The starting design was a 94-residue minibinder against a DUF6575 domain-containing protein from Chloroflexota.

Target sequence: MLSEIKGTLLPKPPLRRLSLDLVLDYYDRPRILLERDPEGQLYLVWWSDEDGDLERWICLPLGKSRLLAISSGAMSPREAMDNPEDGYLLAVDTDTTDTIVRAVKTTTAAFPQDALPRPEATLIIPMPVSL

Starting binder: MTLRELRKIMRQVKKVVREKGLTLETLEEVADDVVEILERNGFEVTDKSINPDEDDRSATVEAREVSNPGASITITVEKEGKPRLLYQNTSRNQ

In silico complex, binder last:
């Protein structure tokens, strides 16, 4: 269920459809994405929840060294989300056309535990991505 | 390639797996169906491999995006699991 997430509501979402660098763990839906904005800012994008026509994504801004730590398994996605480099992450709701309906600047404290990665789970990516 | 387009591909793959199953008898046919799905959706298949092992039965198909050769896709279907996808686009990082 998509209750409101506590945090700072962004005016009209600033994120446009980001270019896809990577998609992982896809079966019924994409679950883990690596996306990049036009200025080169990288985001770890994690499927969190859905309700009706809306999907909720966690978008975590990443620097290159943090991406390497996550992709090698040295840092879990949960640890990175709990300790964001910029002090925040985004909760982003999209509709069936992948249009952003709402974006909230927040932290993991605003999420139910089952909407976040398991603390012990690691994400290892074979990385052809040039950093 | 957009997320919506990738979702469409995986819906087609999921349908094939659901309808045919991943048995020793269907493994090759399922892999060939995945090749066809990818080729219909703008990819050129570069590798197809199957593992008939009873415990690890799987098929993996790799392809590159025709309109963006720096982008590749790998689809894996497994006996006990759900189809998986890895899409990687290295051209943006140059």
């Amino acid at each position: 269920m998509l209750s409101e997430i506590k945090g700072t509501l962004l005016p009209k979402p600033p994120l446009r459809r980001l270019s896809l660098d990577l998609v992982l763990d896809y079966y019924d839906r994409p679950r883990i994405l690596l996306e990049r904005d036009p200025e080169g800012q990288l985001y770890l994008v994690w499927w969190s929840d859905e309700d009706g026509d809306l999907e909720r994504w966690i978008c975590l801004p990443l620097g290159k060294s943090r991406l390497l730590a996550i992709s090698s398994g040295a840092m879990s996605p949960r640890e990175a989300m709990d300790n964001p480099e910029d002090g925040y992450l985004l909760a982003v709701d999209t509709d069936t056309t992948d249009t952003i309906v709402r974006a909230v600047k927040t932290t993991t404290a605003a999420f139910p535990q089952d909407a976040l990665p398991r603390p012990e789970a690691t994400l290892i990516i074979p990385m052809p991505v040039s950093l | 390639m957009t997320l919506r387009e990738l979702r469409k591909i995986m819906r087609q793959v999921k349908k094939v797996v659901r309808e045919k199953g991943l048995t020793l008898e269907t493994l090759e046919e399922v892999a060939d169906d995945v090749v066809e799905i990818l080729e219909r959706n703008g990819f050129e298949v570069t590798d197809k491999s199957i593992n008939p092992d009873e415990d690890d039965r799987s098929a993996t198909v790799e392809a590159r995006e025709v309109s963006n050769p720096g982008a590749s896709i790998t689809i894996t279907v497994e006996k006990e699991g759900k189809p998986r996808l890895l899409y990687q686009n290295t051209s943006r990082n140059q």

All complexes described here were computer models, and the binding outcomes were predicted from them rather than measured.

The binder's fourth strand lay along the target's strand at Leu20 to Leu24. Binder residues Leu85, Leu86 and Tyr87 packed there, while Tyr87 and Asn89 formed backbone hydrogen bonds with target Val23 and Asp21. On the binder's first helix, Leu3 rested against the target's Pro30, Leu33 and Trp57, and Arg7 and Lys14 formed salt bridges with its Glu55 and Asp28. Each variant was compared with the baseline, the best design up to that point.

## Variant 1: positions 7 and 82

Mutating Arg7 to His and Lys82 to Arg was predicted to diminish binding sharply. No reliable pose emerged. Arg7 had paired with target Glu55 and leaned on Pro30, whereas Lys82, in a loop, had no stable partner. The shorter, mostly neutral histidine would struggle to keep that salt bridge, though its effect was not tested separately.

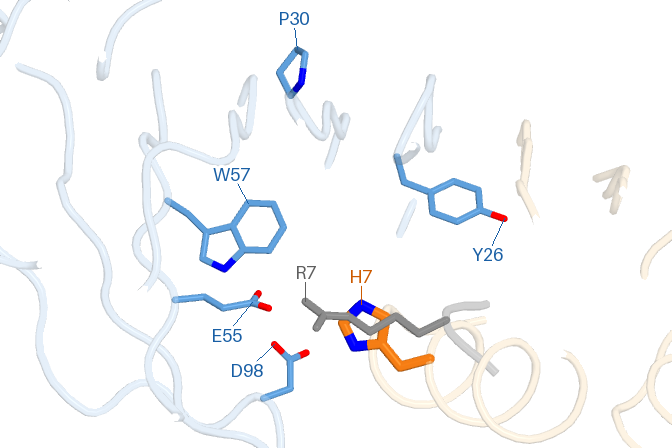
Arg7 to His near target Pro30, Glu55 and Asp98, with the old side chain gray, the new one orange and target residues blue. Throughout, dashed lines are the polar contacts of just the one model drawn; the description keeps to bonds found in a majority of the models.

## Variant 2: positions 10 and 84

With Met10 to Ile and Arg84 to Trp, predicted affinity was lower. Helical Met10 had made no consistent target contact, and Arg84 on the fourth strand only grazed target Tyr26. The variant could not be placed with confidence, and those sparse contacts do not explain the loss.

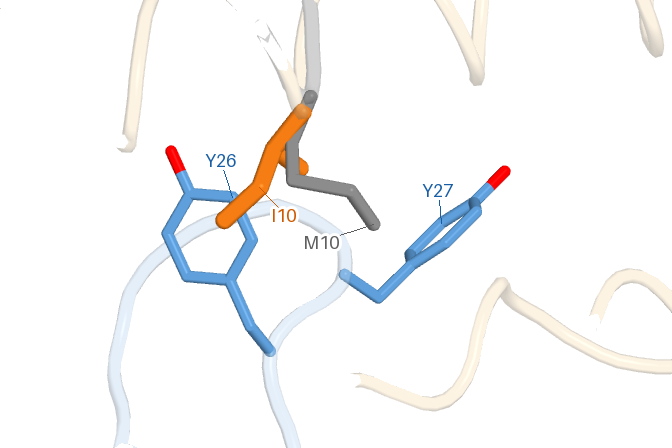
Met10 to Ile beside target Tyr26 and Tyr27, with the variant overlaid on the earlier pose.

## Variant 3: positions 4 and 85

Arg4 to Gly with Leu85 to Gln left predicted affinity about the same. Glycine gave up Arg4's packing and hydrogen bond with target Thr97. Gln85 stayed against target Val23 and added a hydrogen bond to Asp25. Elsewhere, binder Met1 gained a backbone bond to target Leu20, while Lys14 lost its salt bridge. Gains and losses may have cancelled, and the starting design remained the baseline.

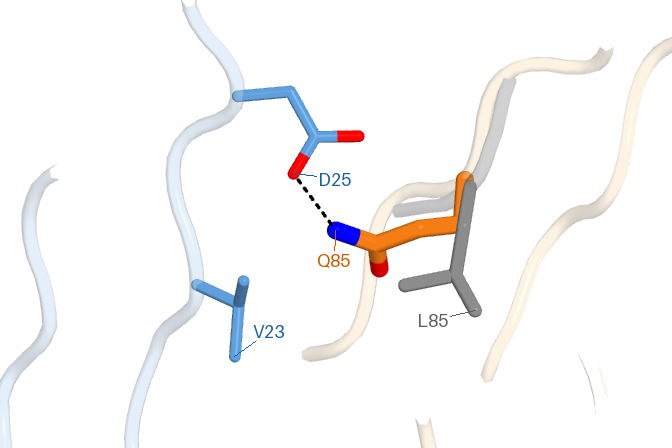
Leu85 to Gln by target Val23 and Asp25, with the old binder overlaid on the new pose.

## Variant 4: position 10

Met10 to Leu alone was expected to reduce affinity. The model gave no dependable pose. Since Met10 had no lasting target contact, the reason is unclear, although both branched replacements tried here might fit less easily than flexible methionine.

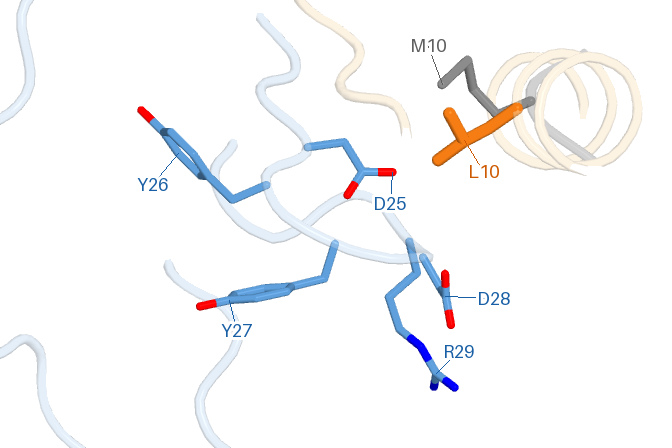
Met10 to Leu near the target stretch from Asp25 to Arg29.

## Variant 5: positions 85 and 87

The variant carrying Leu85 to Asp and Tyr87 to Phe was predicted to bind far more weakly. Both original residues had packed against target Val23, and no convincing pose survived their replacement. Aspartate put a negative charge by that hydrophobic side chain and near the target's Asp25, a plausible liability, but the lost tyrosine hydroxyl could also have mattered.

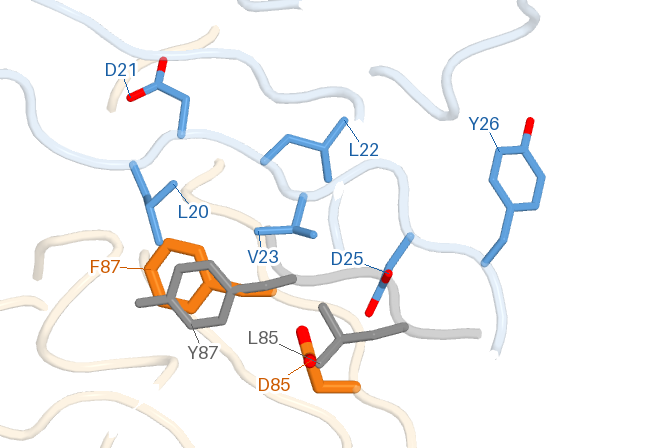
Tyr87 to Phe and Leu85 to Asp, with target Leu20, Val23 and Asp25 among the residues drawn.

## Variant 6: positions 7 and 87

Predicted affinity was much lower after Arg7 to Lys and Tyr87 to Ser. The binder's placement became uncertain. Lysine retained the charge but not the arginine group that had met target Glu55, and serine put a small polar group where a ring had covered target Leu20 and Val23. Either could have been responsible.

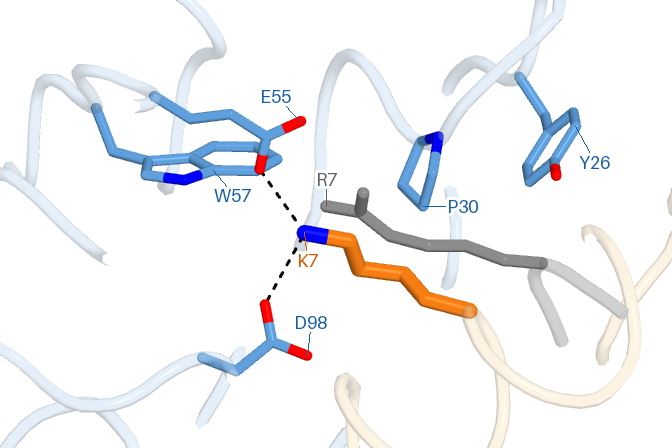
Arg7 to Lys with target Tyr26, Pro30, Glu55, Trp57 and Asp98.

## Variant 7: positions 86 and 87

Together, Leu86 to Met and Tyr87 to Ala were predicted to boost binding greatly. Ala87 kept the backbone bond and packing with target Val23 but no longer reached Leu20. Met86 only brushed the target, where leucine had packed on Leu22 and Leu24. Binder Leu85 gained a backbone bond to target Tyr26, although some helix contacts disappeared, including Lys14's salt bridge.

Removing the ring may have let the strands pair more fully, but the two mutations share the credit. This became the baseline.

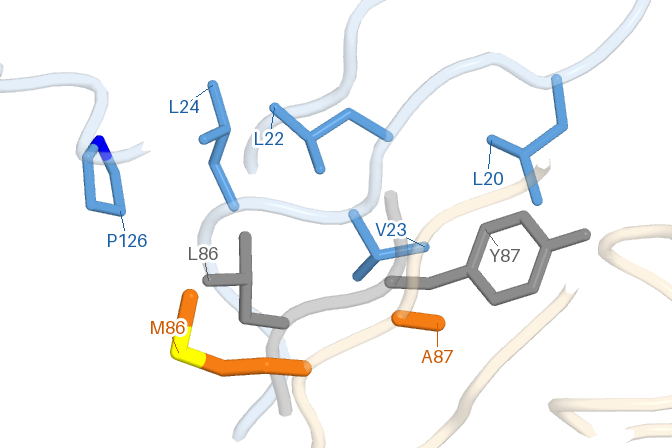
Tyr87 to Ala and Leu86 to Met against target Leu20, Leu22, Val23, Leu24 and Pro126.

## Variant 8: position 87

Ala87 to Phe was expected to reduce affinity. The ring reached target Leu20 and the Val23 backbone bond held, but the pose shifted. Lys14's salt bridge returned, while binder Met10 and Leu85 lost their hold on target Tyr26, backbone bond included. This suggests that seating against Tyr26 was worth more than the ring's extra packing.

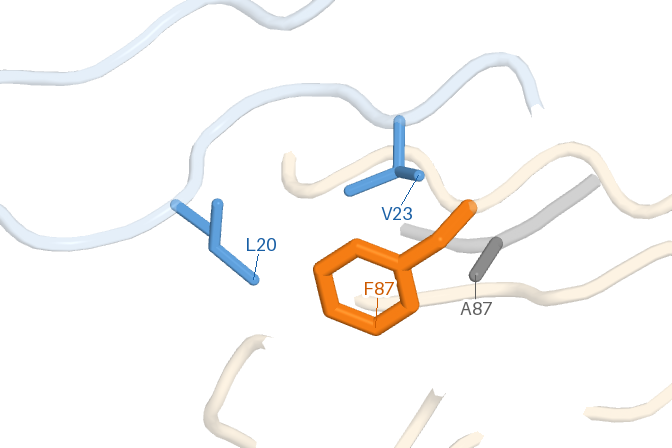
Ala87 to Phe next to target Leu20 and Val23.

## Variant 9: position 82

Lys82 to Arg was predicted to bind more tightly. In the baseline, this loop lysine packed against target Asp28, whereas arginine lightly touched both Tyr27 and Asp28. Its broad, charged tip could suit an aromatic and an acidic neighbor, though such faint contacts explain little. The mutation was carried forward, and its result points to His7 as the likelier problem in variant 1.

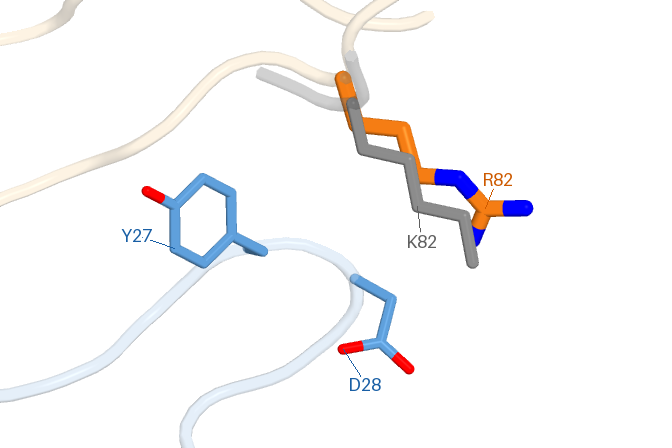
Lys82 to Arg beside target Tyr27 and Asp28.

## Variant 10: position 70

For Gly70 to Arg, predicted affinity was lower. Neither residue at this loop position made steady contact with the target. Binder Arg82 settled against target Asp28, but Lys14 lost its hydrogen bonds to the backbone of target Tyr27 and Asp28. The effect was presumably indirect, perhaps because the loop needed glycine's flexibility.

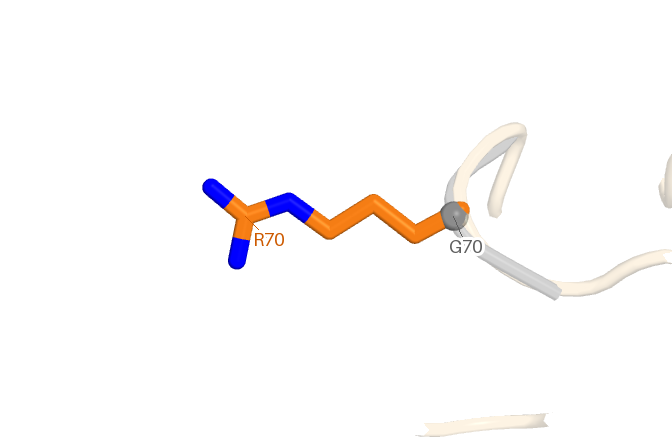
Gly70 to Arg, with no target residue near enough to draw.

## Variant 11: positions 85 and 92

Leu85 to Gln plus Arg92 to Ser was expected to reduce affinity substantially. No trustworthy pose was found. Leu85 had packed between target Val23 and Tyr26 and bonded to the latter's backbone, while Arg92, on the fifth strand, had no regular partner. That made position 85 the stronger suspect.

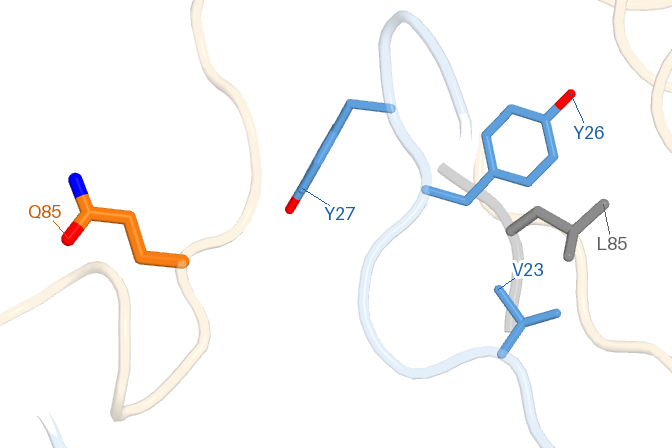
Leu85 to Gln near target Val23, Tyr26 and Tyr27, with the variant overlaid on the earlier pose.

## Variant 12: position 85

On its own, Leu85 to Gln was predicted to diminish binding severely. Again the pose was unresolved, so this mutation was enough without Ser92. Glutamine had been tolerated in variant 3, alongside Gly4, when position 85 was not seated against target Tyr26. With both Val23 and Tyr26 around it, the site had probably become less hospitable to a polar amide.

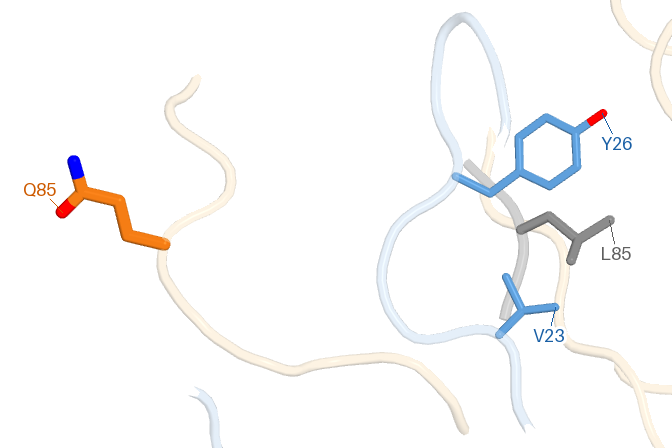
Leu85 to Gln by target Val23 and Tyr26, with the variant superimposed on the earlier pose.

## Variant 13: position 87

Changing Ala87 to Ile gave a much lower predicted affinity. Alanine had sat against target Val23, backbone bonded to backbone, and isoleucine yielded no credible pose. Branching right beside the backbone may crowd the paired strands, which would explain why it fared worse than the larger phenylalanine had against its own baseline.

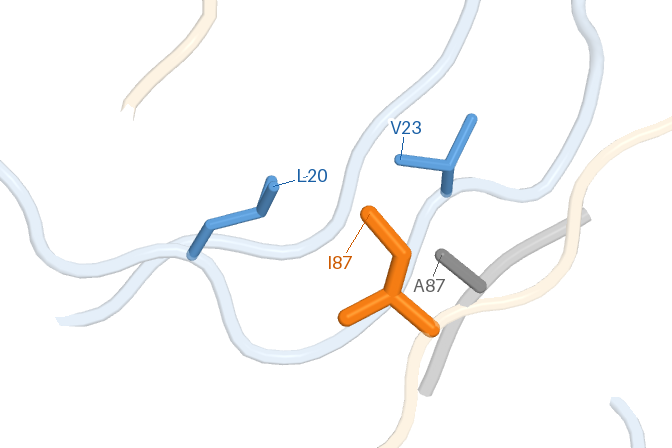
Ala87 to Ile alongside target Leu20 and Val23.

## Variant 14: position 73

Ile73 to Tyr was expected to enhance affinity. On the third strand, isoleucine had made no sustained target contact. Tyrosine packed on target Leu22 and Val23 and hydrogen-bonded to the Val23 backbone, apparently benefiting from its longer reach and polar tip.

The pose shifted, bringing binder Leu6 onto target Val23 and Tyr26 and binder Arg84 into a salt bridge with target Asp25, while Lys14 let go of the target loop. This variant became the baseline.

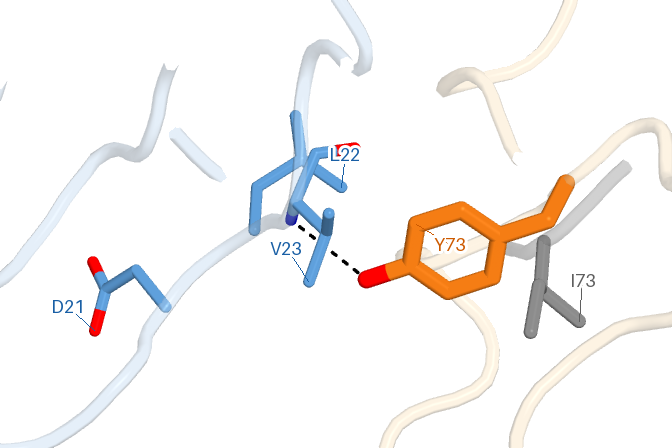
Ile73 to Tyr by target Asp21, Leu22 and Val23, with the old binder overlaid on the new pose.

## Variant 15: position 85

With Leu85 to Phe, the binder was predicted to bind much more weakly. Phenylalanine kept the packing on target Val23 and Tyr26 and the backbone bond. Farther away, binder Leu3 lost target Asp98 and Asn89 lost target Pro126. The bigger ring may have strained the fit, but these changes hardly account for so large a drop.

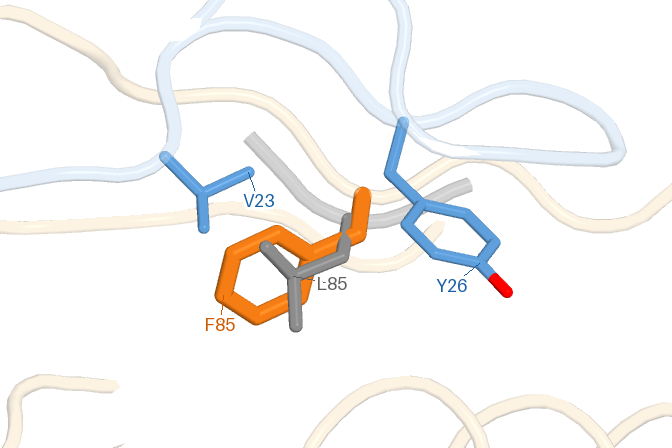
Leu85 to Phe with target Val23 and Tyr26.

## Variant 16: position 93

Asn93 to Ser made essentially no difference to predicted affinity. The fifth strand's backbone bond from this position to target Thr122 disappeared, as did packing by binder Met86 on target Asp25 and Asn89 on target Pro126. Those contacts seemed dispensable, and the baseline kept Asn93.

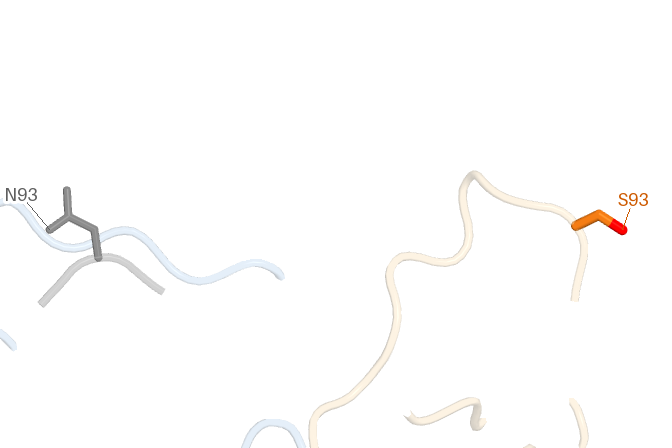
Asn93 to Ser, with the old binder overlaid on the new pose and no target residue close enough to show.

## The final design and what the target favors

The best design was variant 14, combining Ile73 to Tyr, Lys82 to Arg, Leu86 to Met and Tyr87 to Ala. Its interface was modelled with confidence, and its predicted affinity was far higher than the starting design's.

Final binder: MTLRELRKIMRQVKKVVREKGLTLETLEEVADDVVEILERNGFEVTDKSINPDEDDRSATVEAREVSNPGASYTITVEKEGRPRLMAQNTSRNQ

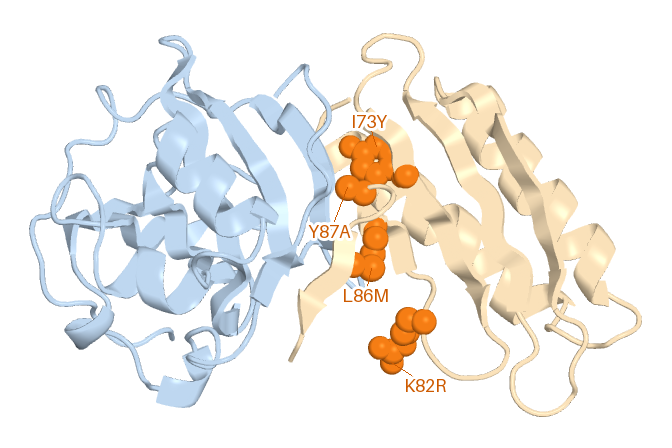
The final complex, with the target pale blue, the binder pale orange and side chains that differ from the start as orange spheres.

The predictions favored a binder that paired backbone to backbone with the target's Val23 to Tyr26. That went with leucine at binder position 85, alanine at 87 (introduced with Met86) and tyrosine at 73 reaching target Leu22 and Val23. The helix added hydrophobic packing through Leu3, Leu6 and Met10. Around this core, binder arginines met target acids in the final model: Arg7 with Glu55 and Asp98, Arg82 with Asp28, and Arg84 and Arg92 with Asp25.

Once the strands were seated this way, the predictions disfavored a polar or aromatic residue at 85 and a bulky or branched one at 87. They also argued for leaving Met10 and Gly70 alone and, less certainly, Arg7, which was only changed alongside other mutations.